Redesigning a minibinder against a heme NO-binding protein

The target is a heme NO-binding protein from Planctomycetota, or possibly one domain of it. Its binding site is lined mainly by hydrophobic side chains, with some polar and charged residues among them. The binder is a 73-residue minibinder that meets this site with two helices.

Target sequence: MYGLINKAISGLVIQNFGTAAWQEICQAANLDTHEFVSMEQYPDSITYDLVGAASKVLDLPPEVILETFGRYWVEFVGQQNYGKLMDAAGGNLGDFLENLDEMHARIMLSYPKLIPPSFKLSNRTSQSMSLHYSSTRAGLEPLVVGLLRGLADRFEIRIDVQQEPDRDEHGAAVFNITIL

Starting binder: SSSKRKRAAYMAIYLLTFIPEFAMAKILLGLKAEESEDDDEDEEEIEEELEELDKMTKEAIDAFKDAIDEANQ

The two are predicted to dock like this:
Amino acid sequence: MYGLINKAISGLVIQNFGTAAWQEICQAANLDTHEFVSMEQYPDSITYDLVGAASKVLDLPPEVILETFGRYWVEFVGQQNYGKLMDAAGGNLGDFLENLDEMHARIMLSYPKLIPPSFKLSNRTSQSMSLHYSSTRAGLEPLVVGLLRGLADRFEIRIDVQQEPDRDEHGAAVFNITIL
Amino acid sequence: SSSKRKRAAYMAIYLLTFIPEFAMAKILLGLKAEESEDDDEDEEEIEEELEELDKMTKEAIDAFKDAIDEANQ
């Protein structure tokens, strides 16, 4: 696992639960206090042990952890000197999400083996939109909710996000987004 | 300009969609594999999916690094 993932998990825990919780998680994972280097690779077992220990120490269900990680991830990326890049990608939530969809199609032409997640907007107004999310990987809808909330935090807006119980005609999860 | 914004959008996409989604998928599968004491067929399928995710993650990170290097020129 790349070190930026472990750094984000550490920052998530410290920010939401405090340094004492992070120290307890490190002890439960048999890990000394560690500084991770973002672009270095680490054994995946470190990440598995950290997440397993965090789930036990914090007593949180996986969907809450995924959503919290997604929300924090947007903040983390902004703090890692990537904030200017995010600003350049879009100036509001709707424009940002449309630019992701457009650029996704271009990336698939250059990297046909990546098999990225798909994000498509429909029914966009100034105050609402529907996001259609699909992936070959299962169980990641809570991460997407978290990413949407993190983007809302970054754009300094409040949103309501409701996942429809049924998928769309293409099998995508549908998130109805309302700007409050 | 448009070229610089385009590269910035590529990097934002790698950071906000590919990298975290691939990483969380790896974590979910890895934890499932560690908890599985079931048959060897399920474990082998999970390991194959983890290997594919590892390759895709590396390619996404390498593309992101290349985009960063170009933006700094």

All structures and binding changes here come from a model's assessment of each variant's interface, and none is measured. Each round applies mutations to the incumbent, the best design so far.

Round 1. If p.Phe18Tyr, p.Pro20Ala and p.Lys65Glu are applied to the binder, binding is predicted to go up. Binder residue 18 keeps target Ile107, Pro116 and Pro117 but loses Leu114. Ala20 rests against target Trp73 as proline did, and Glu65 largely lets go of target Met39. Replacing a proline may relieve strain in the first helix, though no mutation is tested alone. All three carry forward.

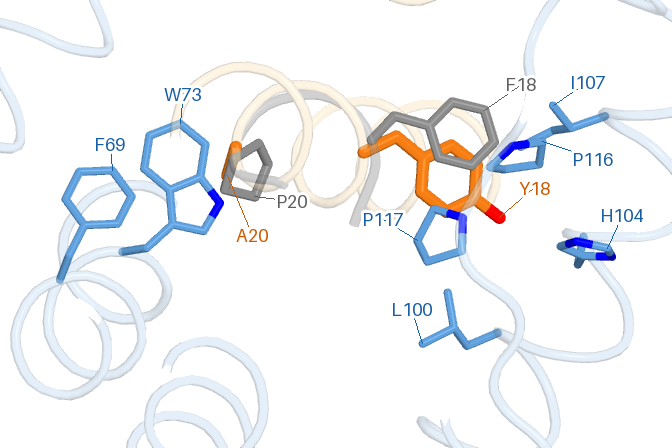
Mutations p.Phe18Tyr and p.Pro20Ala near target Trp73, Ile107 and Pro116, with old side chains gray, new ones orange and target residues blue. Dashes in these pictures mark polar contacts in a single prediction; only those that persist from model to model count as bonds in the text.

Round 2. If the binder is given p.Ala20Tyr, p.Ala25Asp and p.Ala63Leu, it is expected to bind the target worse. Tyr20 reaches beyond target Trp73 to Ile5, Ala8, Phe69 and Leu143, while Asp25 and Leu63 keep their respective target partners, Arg137 and Tyr111. More contact need not mean a better fit: the ring may crowd the site, or the aspartate may be costly to bury. The incumbent stays.

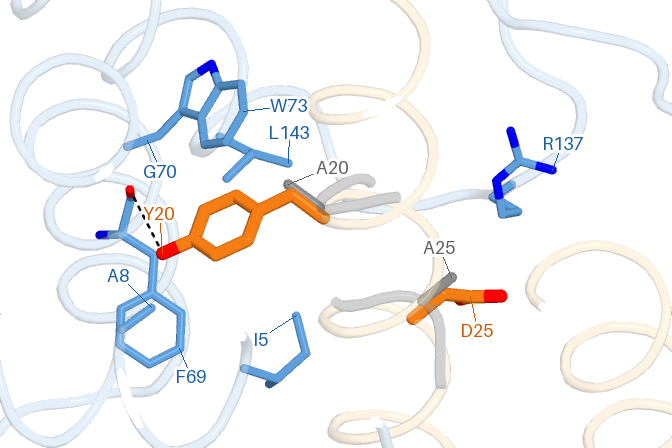
Mutations p.Ala20Tyr and p.Ala25Asp near target Phe69, Trp73 and Arg137.

Round 3. The way I read the prediction, p.Tyr10Gly with p.Tyr14Trp is a non-event for binding. Gly10 gives up tyrosine's packing and its hydrogen bond to the backbone of target Ala88. Trp14 also loses backbone hydrogen bonds but still lies against target Phe96, Leu100 and Met103, suggesting that those bonds matter little. Neither mutation is kept.

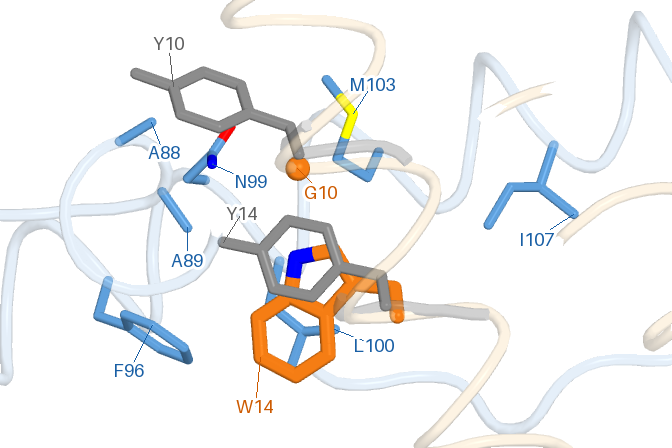
Mutations p.Tyr14Trp and p.Tyr10Gly near target Ala88, Phe96 and Met103.

Round 4. According to the prediction, the variant with p.Met11Gln and p.Tyr18Phe binds about as well as the incumbent, which stays. Gln11 keeps target Met103 and adds Ile107, and Phe18 has the same partners as tyrosine. This hints that the hydroxyl added in round 1 is not the source of that gain.

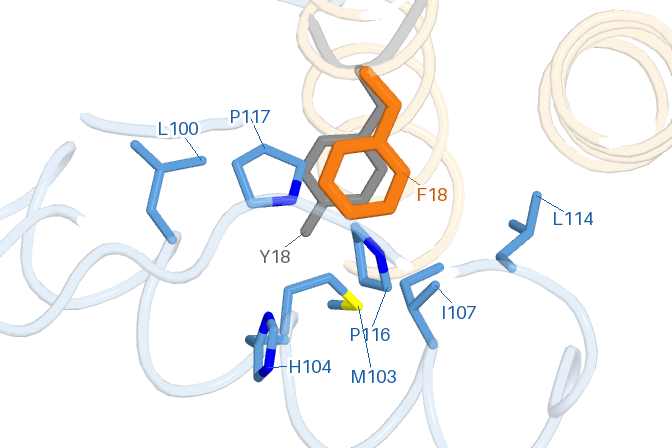
Mutation p.Tyr18Phe near target Ile107, Pro116 and Pro117.

Round 5. If p.Tyr18Arg, p.Ala23Ile and p.Glu65Asp are applied, predicted binding drops sharply. Arg18 loses target Ile107 and hydrogen-bonds to the backbone of Ile115. Ile23 meets target Ile5 as alanine did, and Asp65 makes no lasting contact. A charge in nonpolar surroundings at binder position 18, or excess bulk at 23, could be responsible. All three are discarded.

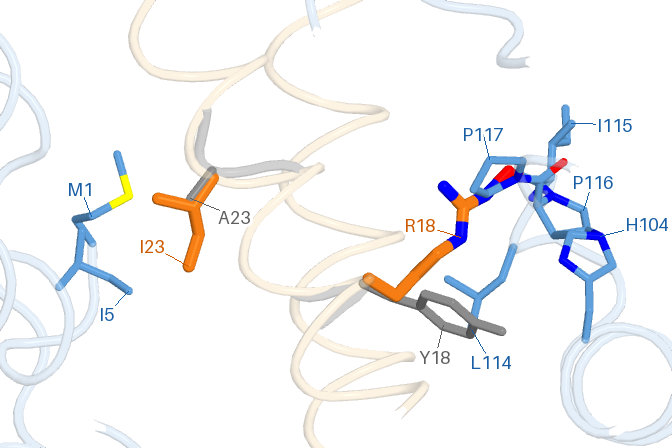
Mutations p.Tyr18Arg and p.Ala23Ile near target Ile5, Ile115 and Pro116.

Round 6. Given p.Tyr18Phe, p.Ala23Leu and p.Met24Arg, the binder is expected to bind far worse, so the incumbent holds. Arg24 trades methionine's contacts with target Phe69 and Leu143 for Leu66, and Leu23 adds target Met1. Since Phe18 is tolerated in round 4, suspicion falls on the charge among hydrophobic residues and, again, on a larger residue 23.

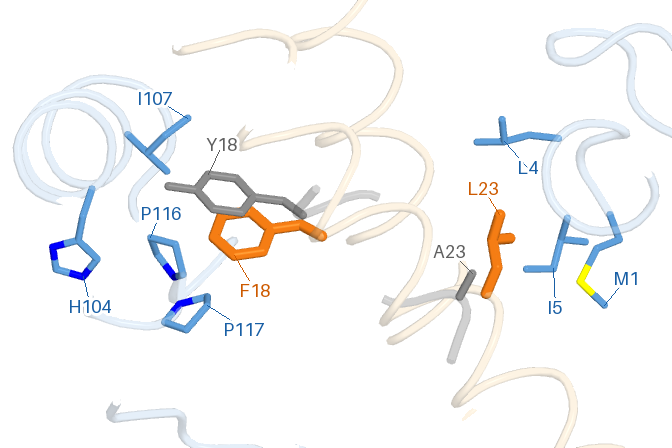
Mutations p.Tyr18Phe and p.Ala23Leu near target Met1, Ile5 and Pro117.

Round 7. As I read the model, combining p.Ile13Val, p.Tyr14Phe and p.Ile68Val makes little difference to binding. Val13 still reaches target Leu85, Met86 and Phe96, whereas Val68 loses target Tyr82 and only grazes Leu85. Phe14 retains tyrosine's packing without its hydrogen bonds, which again look dispensable. None is adopted.

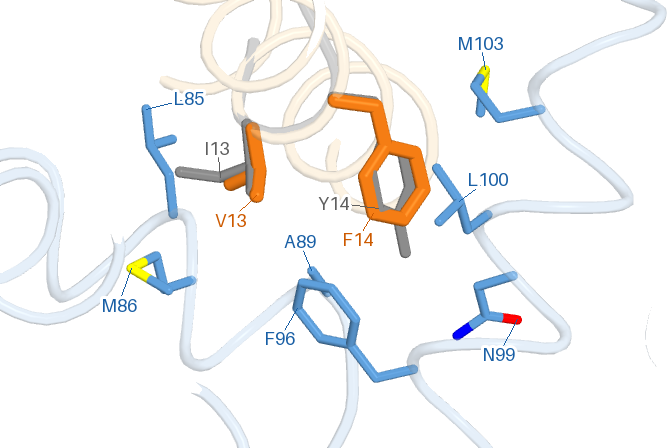
Mutations p.Tyr14Phe and p.Ile13Val near target Leu85, Phe96 and Leu100.

Round 8. According to the prediction, the variant with p.Leu16Phe and p.Leu50Lys binds worse than the incumbent and is dropped. Phe16 keeps target Val77 and Tyr82 and adds Trp73 and Phe76, while Lys50 gains a hydrogen bond to target Tyr48. The contacts do not explain the loss.

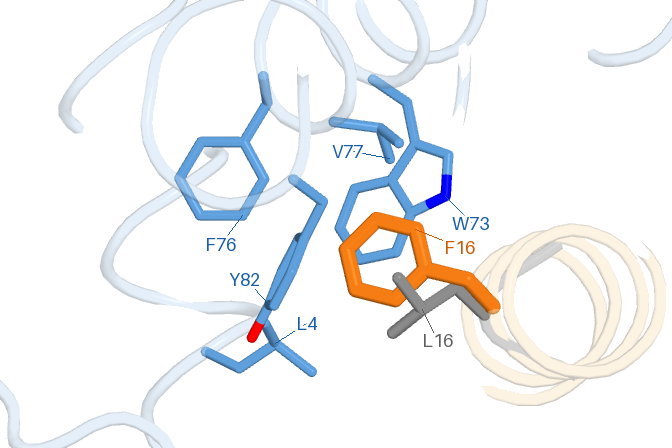
Mutation p.Leu16Phe near target Trp73, Phe76, Val77 and Tyr82.

Round 9. If p.Thr17Val, p.Lys26Val and p.Leu50Val are applied, computed binding falls steeply. Val17 and Val50 gain packing against target Phe119 and Tyr48, respectively. However, Val26 loses lysine's salt bridge to target Asp44 and most of its contact with Met1. That loss may contribute, as may placing three valines, which are poor helix formers, in helices. The incumbent stays.

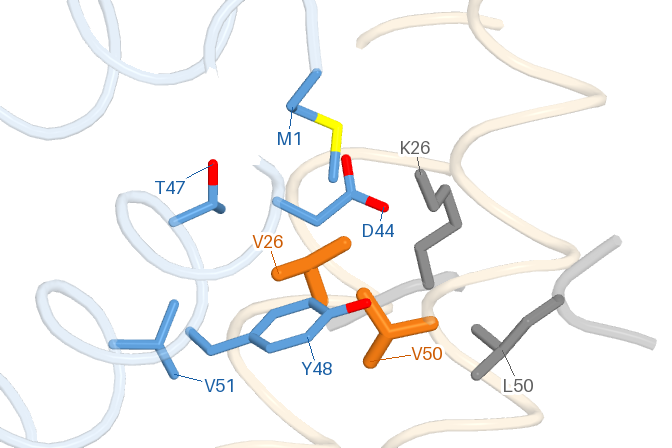
Mutations p.Lys26Val and p.Leu50Val near target Met1, Asp44 and Tyr48.

Round 10. If the binder is given p.Tyr10Gly and p.Glu34Arg, it is expected to bind better. Glutamate hardly reached target Tyr48, but Arg34 lies against it and forms a salt bridge with target Asp49. Binder Leu31 also settles onto target Tyr48 and Val51. Gly10 sheds contacts, as in the neutral round 3, so the charge reversal seems the likelier cause. Both carry forward.

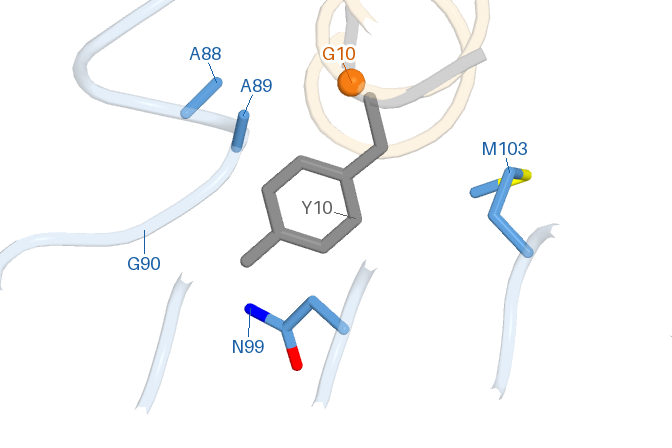
Mutation p.Tyr10Gly near target Ala88, Ala89 and Met103.

Round 11. The way I see it, the set p.Tyr14Phe, p.Thr17Phe and p.Met56Gln is a predicted gain for binding. Where threonine only brushed the site, Phe17 nestles among target Trp73, Val74, Phe96, Leu147 and Leu151. Gln56 keeps methionine's packing and adds hydrogen bonds to the backbone of target Lys113 and Ile115, while Phe14 packs as tyrosine did. Filling a hydrophobic pocket and securing a loop may both help. All three join the incumbent.

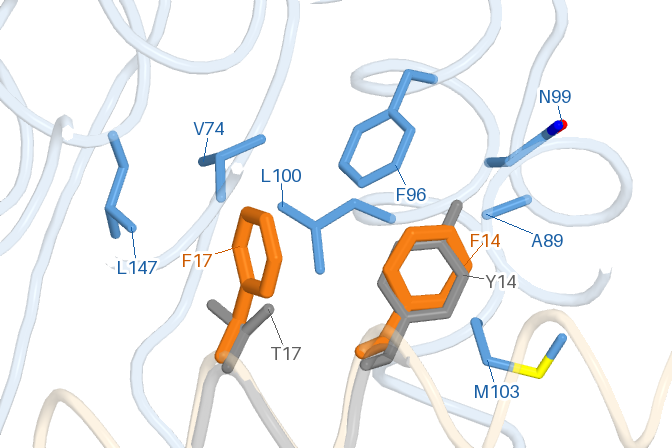
Mutations p.Tyr14Phe and p.Thr17Phe near target Val74, Phe96 and Leu147.

Round 12. According to the prediction, the variant with p.Tyr18Arg, p.Glu21Asp and p.Ile68Leu binds worse than the incumbent. Asp21, one carbon shorter than glutamate, loses hydrogen bonds to target Tyr133 and Ser135 and the salt bridge to Arg137. Arg18 exchanges target Ile107 for Phe119, and Leu68 stays on target Tyr82. The broken polar network is a plausible cause, though arginine may share the blame. None is kept.

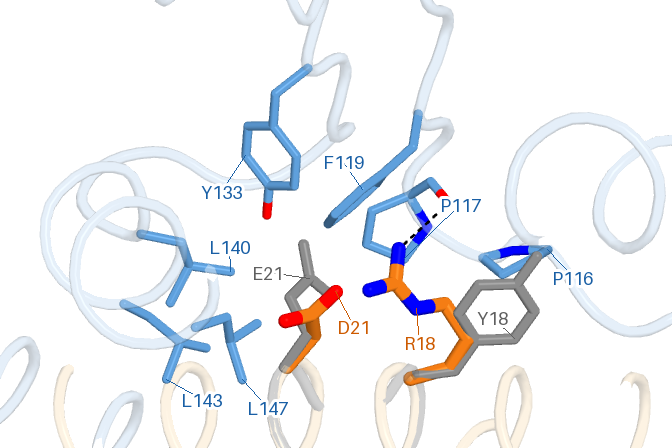
Mutations p.Glu21Asp and p.Tyr18Arg near target Pro117, Phe119 and Tyr133.

Round 13. If p.Gln56Glu and p.Lys58Asp are applied, modelled binding goes down. Glu56 loses glutamine's hydrogen bonds and most of its packing on the target loop, although Asp58 gains a hydrogen bond to target Tyr2. Unlike an amide, a carboxylate cannot donate hydrogen bonds to backbone carbonyls, which may explain the decline. The incumbent stays.

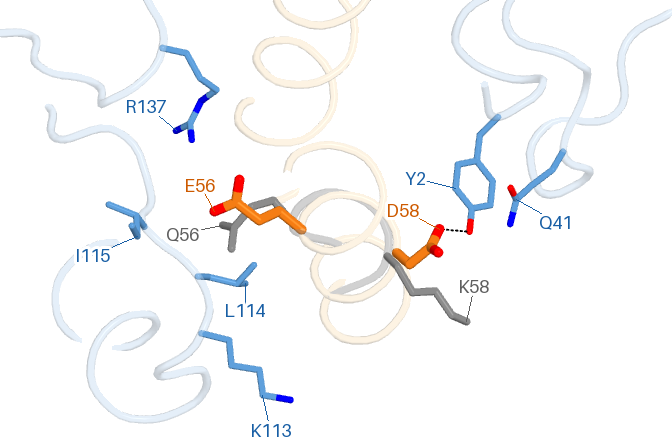
Mutations p.Gln56Glu and p.Lys58Asp near target Tyr2, Lys113 and Ile115.

Round 14. Given p.Tyr18Asn and p.Glu52Asp, the binder is expected to bind much as before. Asn18 loses target Ile107 but holds Pro116 and Pro117, so a ring seems optional here. Asp52 gives up only a glancing contact with target Ile115. Neither carries forward.

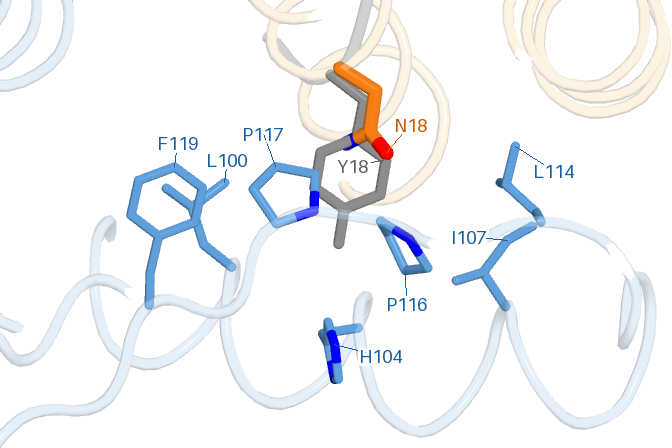
Mutation p.Tyr18Asn near target Ile107, Pro116 and Pro117.

Round 15. As I read the prediction, p.Phe14Val with p.Lys26His leaves binding about level, and the incumbent stays. Val14 keeps target Leu100 and Met103, swapping its other partners for Ile107. His26 lacks the salt bridge but touches target Met1 and Asp44 and hydrogen-bonds to Tyr48. Other contacts can apparently stand in for that bridge.

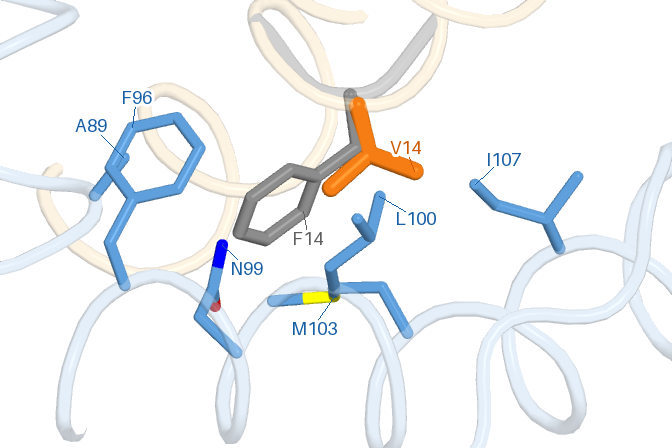
Mutation p.Phe14Val near target Phe96, Leu100, Met103 and Ile107.

The best design is the one from round 11, predicted to bind far better than the start, with a confidently modelled interface. It carries p.Tyr10Gly, p.Tyr14Phe, p.Thr17Phe, p.Phe18Tyr, p.Pro20Ala, p.Glu34Arg, p.Met56Gln and p.Lys65Glu.

Final binder: SSSKRKRAAGMAIFLLFYIAEFAMAKILLGLKARESEDDDEDEEEIEEELEELDKQTKEAIDAFEDAIDEANQ

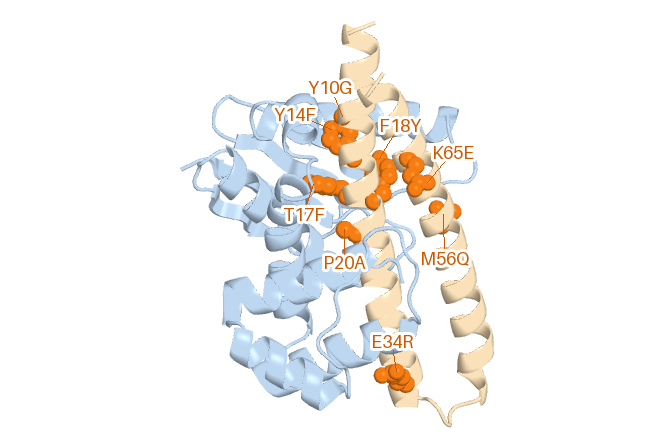
The final complex, with the target pale blue, the binder pale orange and side chains that differ from the start as orange spheres.

Because the mutations come in groups, what this target wants at each position is an inference. On the binder's first helix, the predictions favor a hydrophobic face: phenylalanine at 17 in the pocket by target Trp73 and Leu147, methionine at 24, and small alanines at 20 and 23. They also favor polar side chains that reach their partners: Glu21 for target Tyr133, Ser135 and Arg137, lysine or histidine at 26 for target Asp44, and Arg34 for target Asp49. On the second helix, they favor Gln56 against the target's loop backbone.

Binder positions 10, 14 and 18 tolerate a range of sizes. The predictions disfavor combinations that put arginine at 18 or 24, add bulk at 16, 20 or 23, shorten Glu21, place valine at 26, or turn the amide at 56 into an acid.